# Nanobody mutations against a Bradyrhizobium DUF1488 protein

Our target was the DUF1488 domain-containing protein from Bradyrhizobium.

Target sequence: MTLTSGRFISHEYDRMIVRFSMHDGAREVPCAISTSAMDYLERGPQVRPEQREAQFTRLRDRIEARAASKYRATEFEGTPPGIVLRGIDFRP

Starting nanobody, numbered sequentially rather than by an antibody scheme: QLQLVESGGGLVQAGGSLRLSCTASGSVEVMGWFRQGPGKEREFVAYIYVGDGNTYYADSVKGRFTISRDNAKNTLYLQMNSLKSEDTAVYYCAAFIDDDTMEPVWGKGTRVTVSS

Every structure and change in binding described here was predicted, not measured.

## Trial 1: Met102Phe

We began at the binder's Met102, which lay against the target's Ile17, Ser34, Val84 and Arg86. For the Met102Phe variant, predicted affinity fell sharply relative to the starting design.

No reliable complex emerged. Perhaps flexible methionine followed a surface that a rigid ring could not. The starting sequence remained our working design.

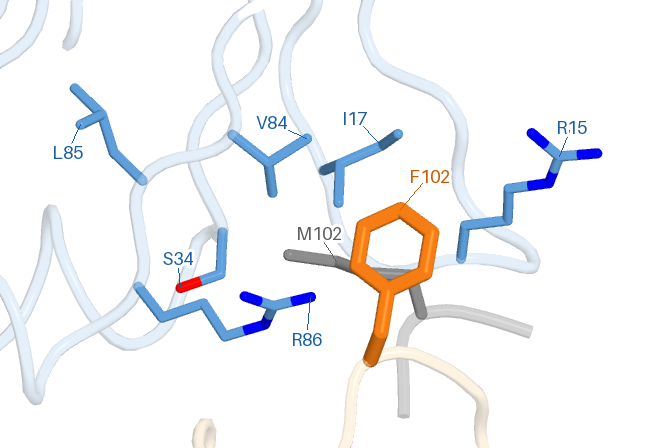
Met102Phe, with the old side chain in gray, the new in orange, and target residues including Ile17, Ser34, Val84 and Arg86 in blue. Throughout, dashed lines are the polar contacts of just the one model drawn; only those that persist from model to model count as bonds in the text.

## Trial 2: Phe96Asn

Next came the binder's Phe96, whose ring rested on the target's Asp14, Arg15 and Met16. Phe96Asn likely made the nanobody a far looser binder than the working design, by prediction.

The variant could not be placed with confidence and was dropped. A small amide probably could not replace the ring's broad contact.

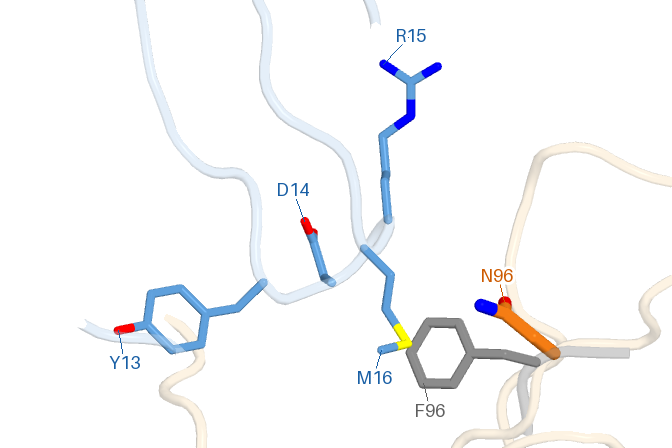
Phe96Asn, overlaid on the earlier pose, beside target residues Tyr13 to Met16.

## Trial 3: Thr101Asp/Glu103Asp

Here two binder residues became aspartate. Thr101 had no steady partner, while Glu103 formed a salt bridge with the target's Arg15. Predicted binding after Thr101Asp/Glu103Asp was better than that of the working design, and both mutations were carried forward.

Asp101 only grazed Arg15, and the salt bridge disappeared. But notice the neighbors. The binder's Asp100 took over hydrogen bonds to the target's Ser34 and Ser36 from Asp99 and settled against the target's Arg86, while the binder's Phe96 lost contact with the target's Asp14. The loop may have found a better seat, though we cannot credit either mutation alone.

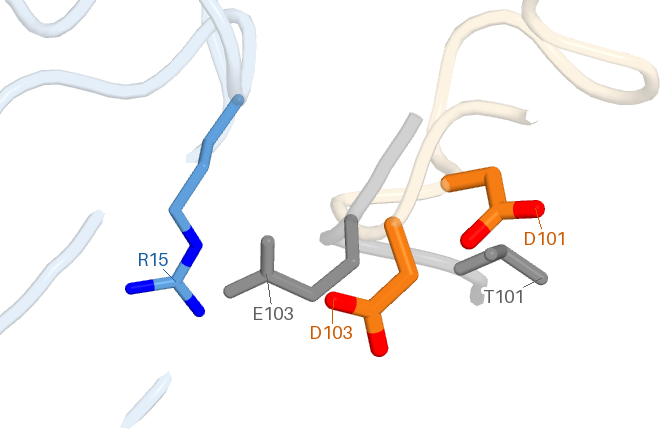
Thr101Asp/Glu103Asp with the target's Arg15.

## Trial 4: Phe96Lys

The binder's Phe96, now resting on the target's Arg15 and Met16, became lysine. For this variant, computed affinity dropped far below the working design's.

No dependable binding mode appeared, and phenylalanine stayed. Losing the ring was a plausible cause, perhaps compounded by a positive charge beside Arg15.

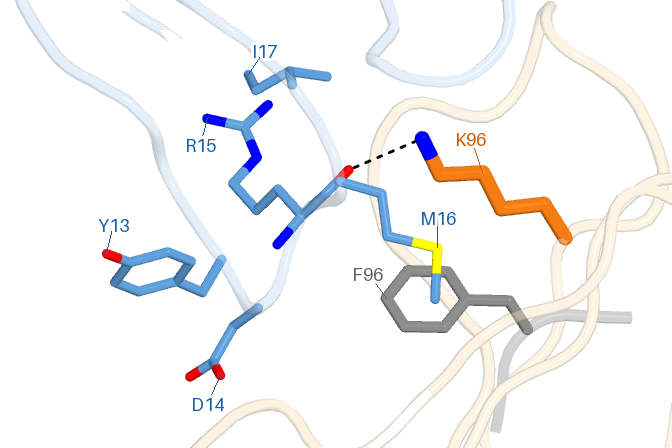
Phe96Lys with target residues Tyr13 to Ile17.

## Trial 5: Phe96Ile

The same ring, against the target's Arg15 and Met16, then gave way to another hydrophobic side chain. Phe96Ile was predicted to make a much looser binder than the working design.

This variant also lacked a credible placement and was discarded. Hydrophobicity alone apparently did not suffice: branched isoleucine offers no flat face.

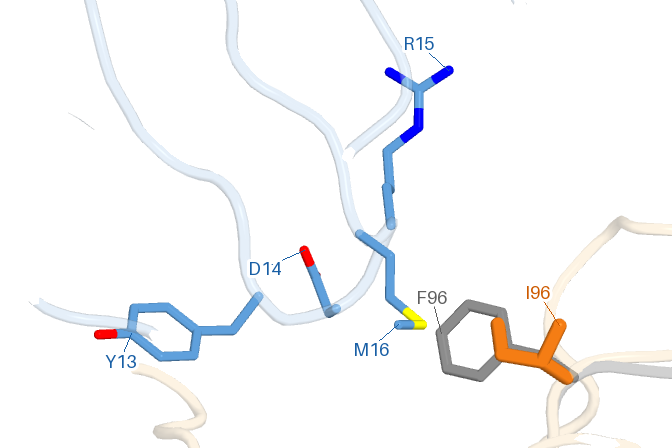
Phe96Ile, overlaid on the earlier pose, near the target's Arg15 and Met16.

## Trial 6: Asp99Tyr/Asp100Tyr

Two binder aspartates became tyrosines. Asp99 only brushed the target's Ser36, whereas Asp100 hydrogen-bonded to the target's Ser34, Ser36 and Gly87 backbone and leaned on its Arg86. Modelled binding afterward was far worse than the working design's, so both aspartates stayed.

The new contacts could not be established. My suspicion falls on position 100, where a compact carboxylate could accept several hydrogen bonds, but the paired change left that unproven.

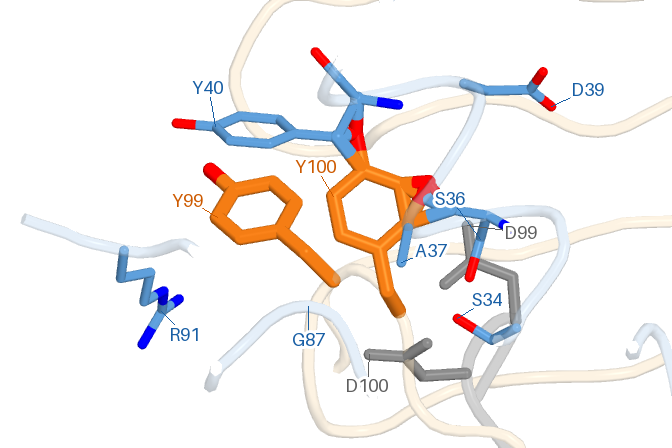
Asp99Tyr/Asp100Tyr with target residues including Ser34, Ser36 and Gly87.

## Trial 7: Tyr49Gln/Asp100Ala/Pro104Tyr

This trial changed three binder sites. Tyr49 touched the target's Met16 and hydrogen-bonded to its Gln46, Asp100 held the polar patch around its Ser34, and Pro104 grazed its Asp14. For the triple variant, predicted affinity fell steeply against the working design.

It had no convincing bound arrangement and was set aside. Alanine could not supply aspartate's side-chain hydrogen bonds, although losing the tyrosine ring or proline's rigidity may also have mattered.

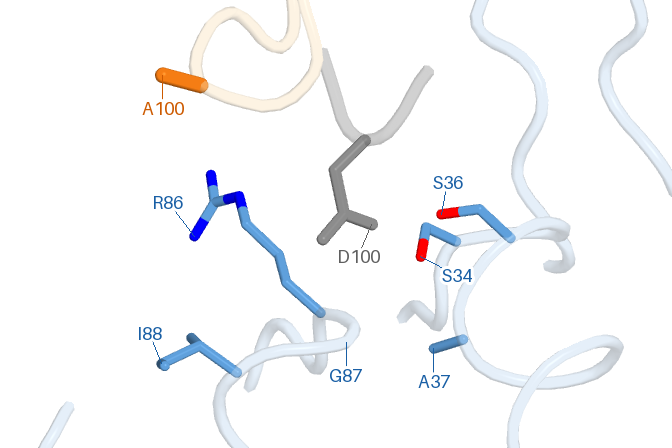
Asp100Ala, overlaid on the earlier pose, near the target's Ser34, Ser36, Arg86 and Gly87.

## Trial 8: Tyr49Arg

Now the binder's Tyr49, contacting the target's Met16 and Gln46, changed alone. Tyr49Arg was expected to make the nanobody bind far more loosely than the working design.

Its position on the target was unresolved, and tyrosine stayed. Arginine probably covered Met16 less well, and may have been repelled by the target's nearby Arg52.

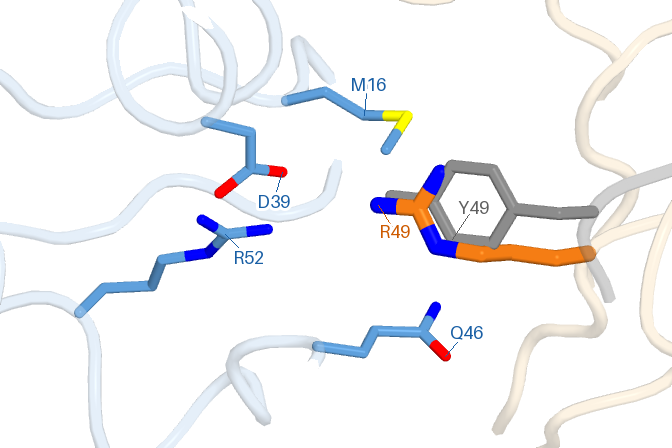
Tyr49Arg with the target's Met16, Asp39, Gln46 and Arg52.

## Trial 9: Phe96Asn/Pro104Leu

Asparagine again replaced the binder's Phe96, which lay on the target's Arg15 and Met16, while leucine replaced Pro104 at the edge of the target's Asp14. Predicted binding was much worse than the working design's.

No trustworthy complex formed, and neither mutation was kept. Phe96Asn had been very costly alone, so we learned little about leucine.

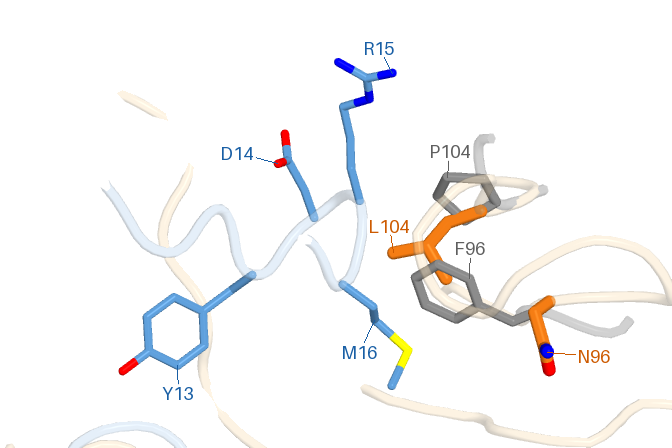
Phe96Asn/Pro104Leu, overlaid on the earlier pose, beside target residues Tyr13 to Met16.

## Trial 10: Tyr47Arg/Tyr56Asn

Consider next two binder tyrosines. Tyr47 lightly touched the target's Tyr13, and Tyr56 lay across its Gln46, Arg48 and Pro49. For the Tyr47Arg/Tyr56Asn variant, computed affinity fell far below the working design's.

There were no reliable contacts to inspect, and both tyrosines stayed. Asparagine was plausibly too short to span that target loop, but the arginine could also have contributed.

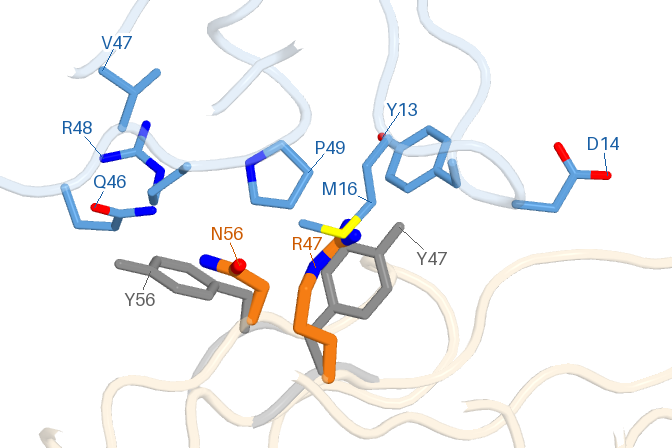
Tyr47Arg/Tyr56Asn, overlaid on the earlier pose, near the target's Tyr13, Gln46, Arg48 and Pro49.

## Trial 11: Tyr56Ser/Phe96Asp/Pro104Arg

Three binder residues turned polar or charged: Tyr56 on the target's Gln46, Arg48 and Pro49, Phe96 on its Arg15 and Met16, and Pro104 beside its Asp14. The combination was predicted to give a far looser binder than the working design.

It found no clear placement and was dropped. Aspartate and arginine might have paired with Arg15 and Asp14, but any such attraction apparently could not offset losing two aromatic rings and a proline.

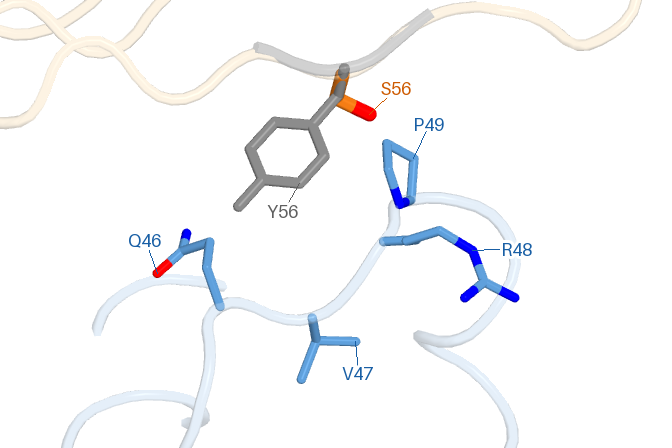
Tyr56Ser, overlaid on the earlier pose, beside target residues Gln46 to Pro49.

## Trial 12: Tyr47Trp/Asp100Trp

Tryptophan replaced both the binder's Tyr47, which skimmed the target's Tyr13, and Asp100, which hydrogen-bonded to the target's Ser34, Ser36 and Gly87. Modelled binding was far worse than the working design's, and neither mutation was retained.

The bound geometry was uncertain. A bulky indole probably suited that polar patch poorly, though position 100 had again not changed alone.

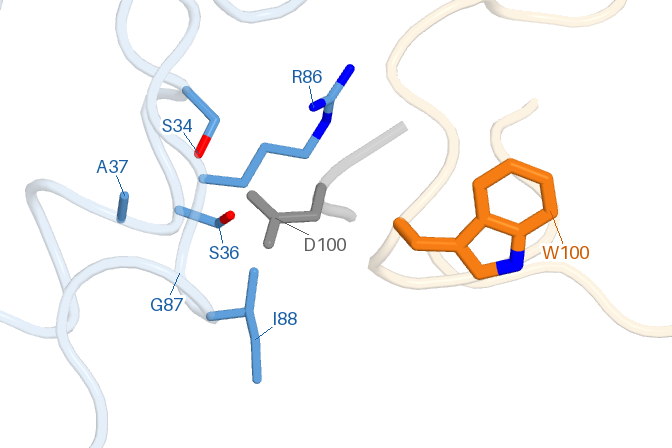
Asp100Trp, overlaid on the earlier pose, near the target's Ser34, Ser36, Arg86 and Gly87.

## Trial 13: Tyr47Val/Pro104Tyr

The binder's Tyr47 and Pro104 made only glancing contacts, with the target's Tyr13 and Asp14 respectively. For the Tyr47Val/Pro104Tyr variant, predicted affinity dropped sharply relative to the working design.

No firm placement emerged, and the pair was discarded. Such light contacts did not explain the loss; possibly proline helped shape the binding loop.

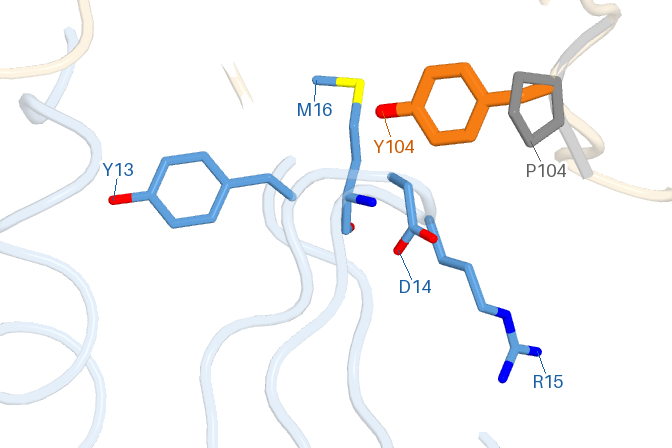
Pro104Tyr, overlaid on the earlier pose, beside target residues Tyr13 to Met16.

## Trial 14: Phe96His/Asp99Glu/Asp103Glu

Histidine replaced the binder's Phe96 on the target's Arg15 and Met16. Glutamate replaced Asp99, which brushed the target's Ser36, and Asp103, which had no steady partner. Together they were predicted to make a tighter binder than the working design, and all three were carried forward.

His96 kept both contacts and added a hydrogen bond to the target's Asp14 backbone, while the binder's Pro104 gained contact with Arg15. Glu99 still only brushed Ser36, and Glu103 did not recover its salt bridge. A flat ring that could also hydrogen-bond was an appealing explanation, but histidine's share was not isolated.

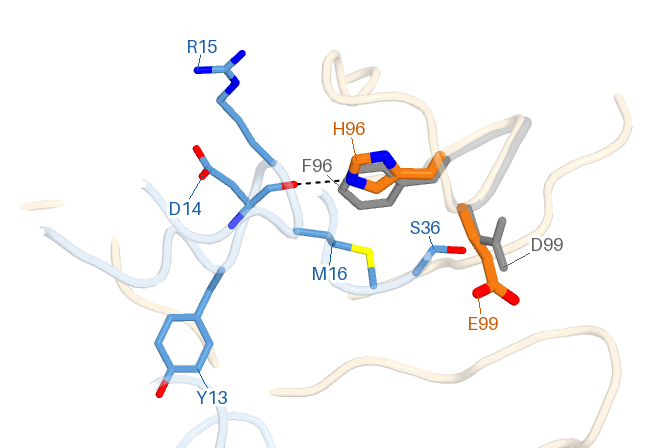
Phe96His and Asp99Glu with target residues Tyr13 to Met16 and Ser36.

## Trial 15: Asp52Ser

The binder's Asp52 had no lasting contact with the target. Predicted binding after Asp52Ser was better than that of the working design, so this variant took its place.

Ser52 made no steady contact either, and the binder's Phe44 lost its contact with the target's Pro49. The contacts did not explain the gain; a change in charge or loop shape was possible.

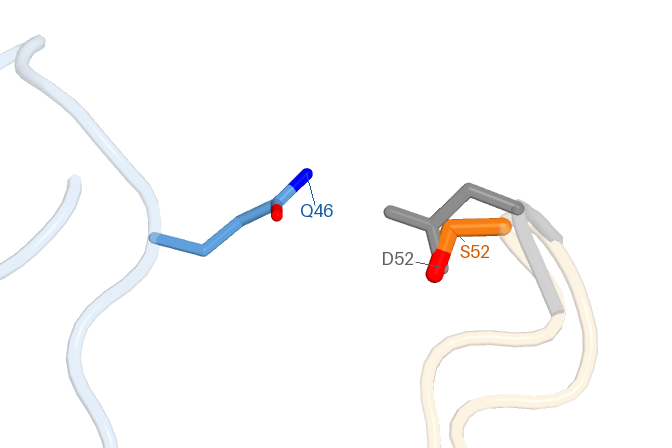
Asp52Ser with the target's Gln46.

## Trial 16: Val30Phe/His96Trp/Glu99Asn

Two binder residues touching the target's Met16 grew larger: Val30, and His96, which also engaged its Asp14 and Arg15. Glu99, skimming the target's Ser36, became asparagine. For this variant, computed affinity fell far below the working design's.

It could not be reliably positioned and was dropped. Two larger rings may have crowded Met16, although the lost charge could also have counted.

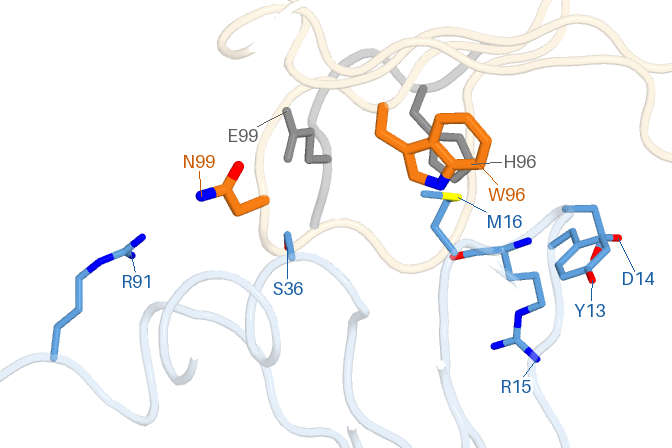
His96Trp and Glu99Asn with target residues Tyr13 to Met16, Ser36 and Arg91.

## Trial 17: Glu99Asp

The binder's Glu99, in light contact with the target's Ser36, was shortened by one carbon. Glu99Asp was predicted to leave binding about as tight as the working design's.

Asp99 grazed Ser36 just as glutamate had, suggesting that length mattered little at this edge. The working design kept Glu99.

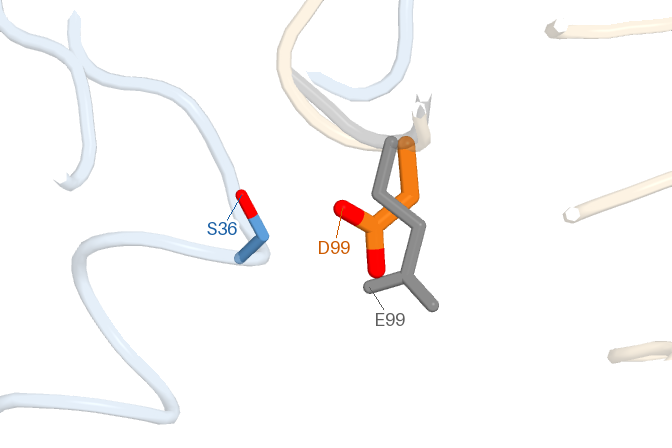
Glu99Asp with the target's Ser36.

## The resulting design

The best design came from trial 15 and differed from the start by Asp52Ser/Phe96His/Asp99Glu/Thr101Asp, position 103 having returned to glutamate. Its predicted binding was far better than the start's, with moderate confidence in the modelled interface.

Final sequence: QLQLVESGGGLVQAGGSLRLSCTASGSVEVMGWFRQGPGKEREFVAYIYVGSGNTYYADSVKGRFTISRDNAKNTLYLQMNSLKSEDTAVYYCAAHIDEDDMEPVWGKGTRVTVSS

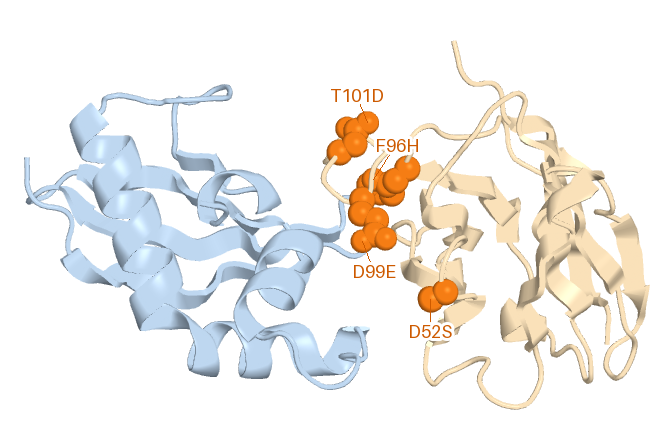
The whole final complex, with the target pale blue, the binder pale orange, and side chains differing from the start as orange spheres.

## What this target wants from a binder

So what did the predictions favor? First, close coverage of the target's Tyr13 to Met16, supplied by the binder's Val30, Phe34, Phe44, Tyr47, Tyr49, His96, Pro104 and Trp106. Position 96 suited a modest, flat ring, either phenylalanine or histidine, the latter also reaching the target's backbone. The binder's Tyr47 and Tyr56 extended the aromatic cover to the target loop around Pro49.

Second, they favored aspartate at binder position 100, against the target's Ser34, Arg86 and Gly87, and flexible methionine at 102, against its Ile17, Ser34 and Val84. Either acidic residue served at 99, serine was preferred to aspartate at 52, and the salt bridge from 103 appeared dispensable.

Finally, the predictions argued against asparagine, lysine or isoleucine at binder position 96, arginine at 49 and phenylalanine at 102. They also disfavored enlarging positions 30 and 96 together, or replacing Tyr47, Tyr56, Asp100 or Pro104, though that evidence came only from combined mutations.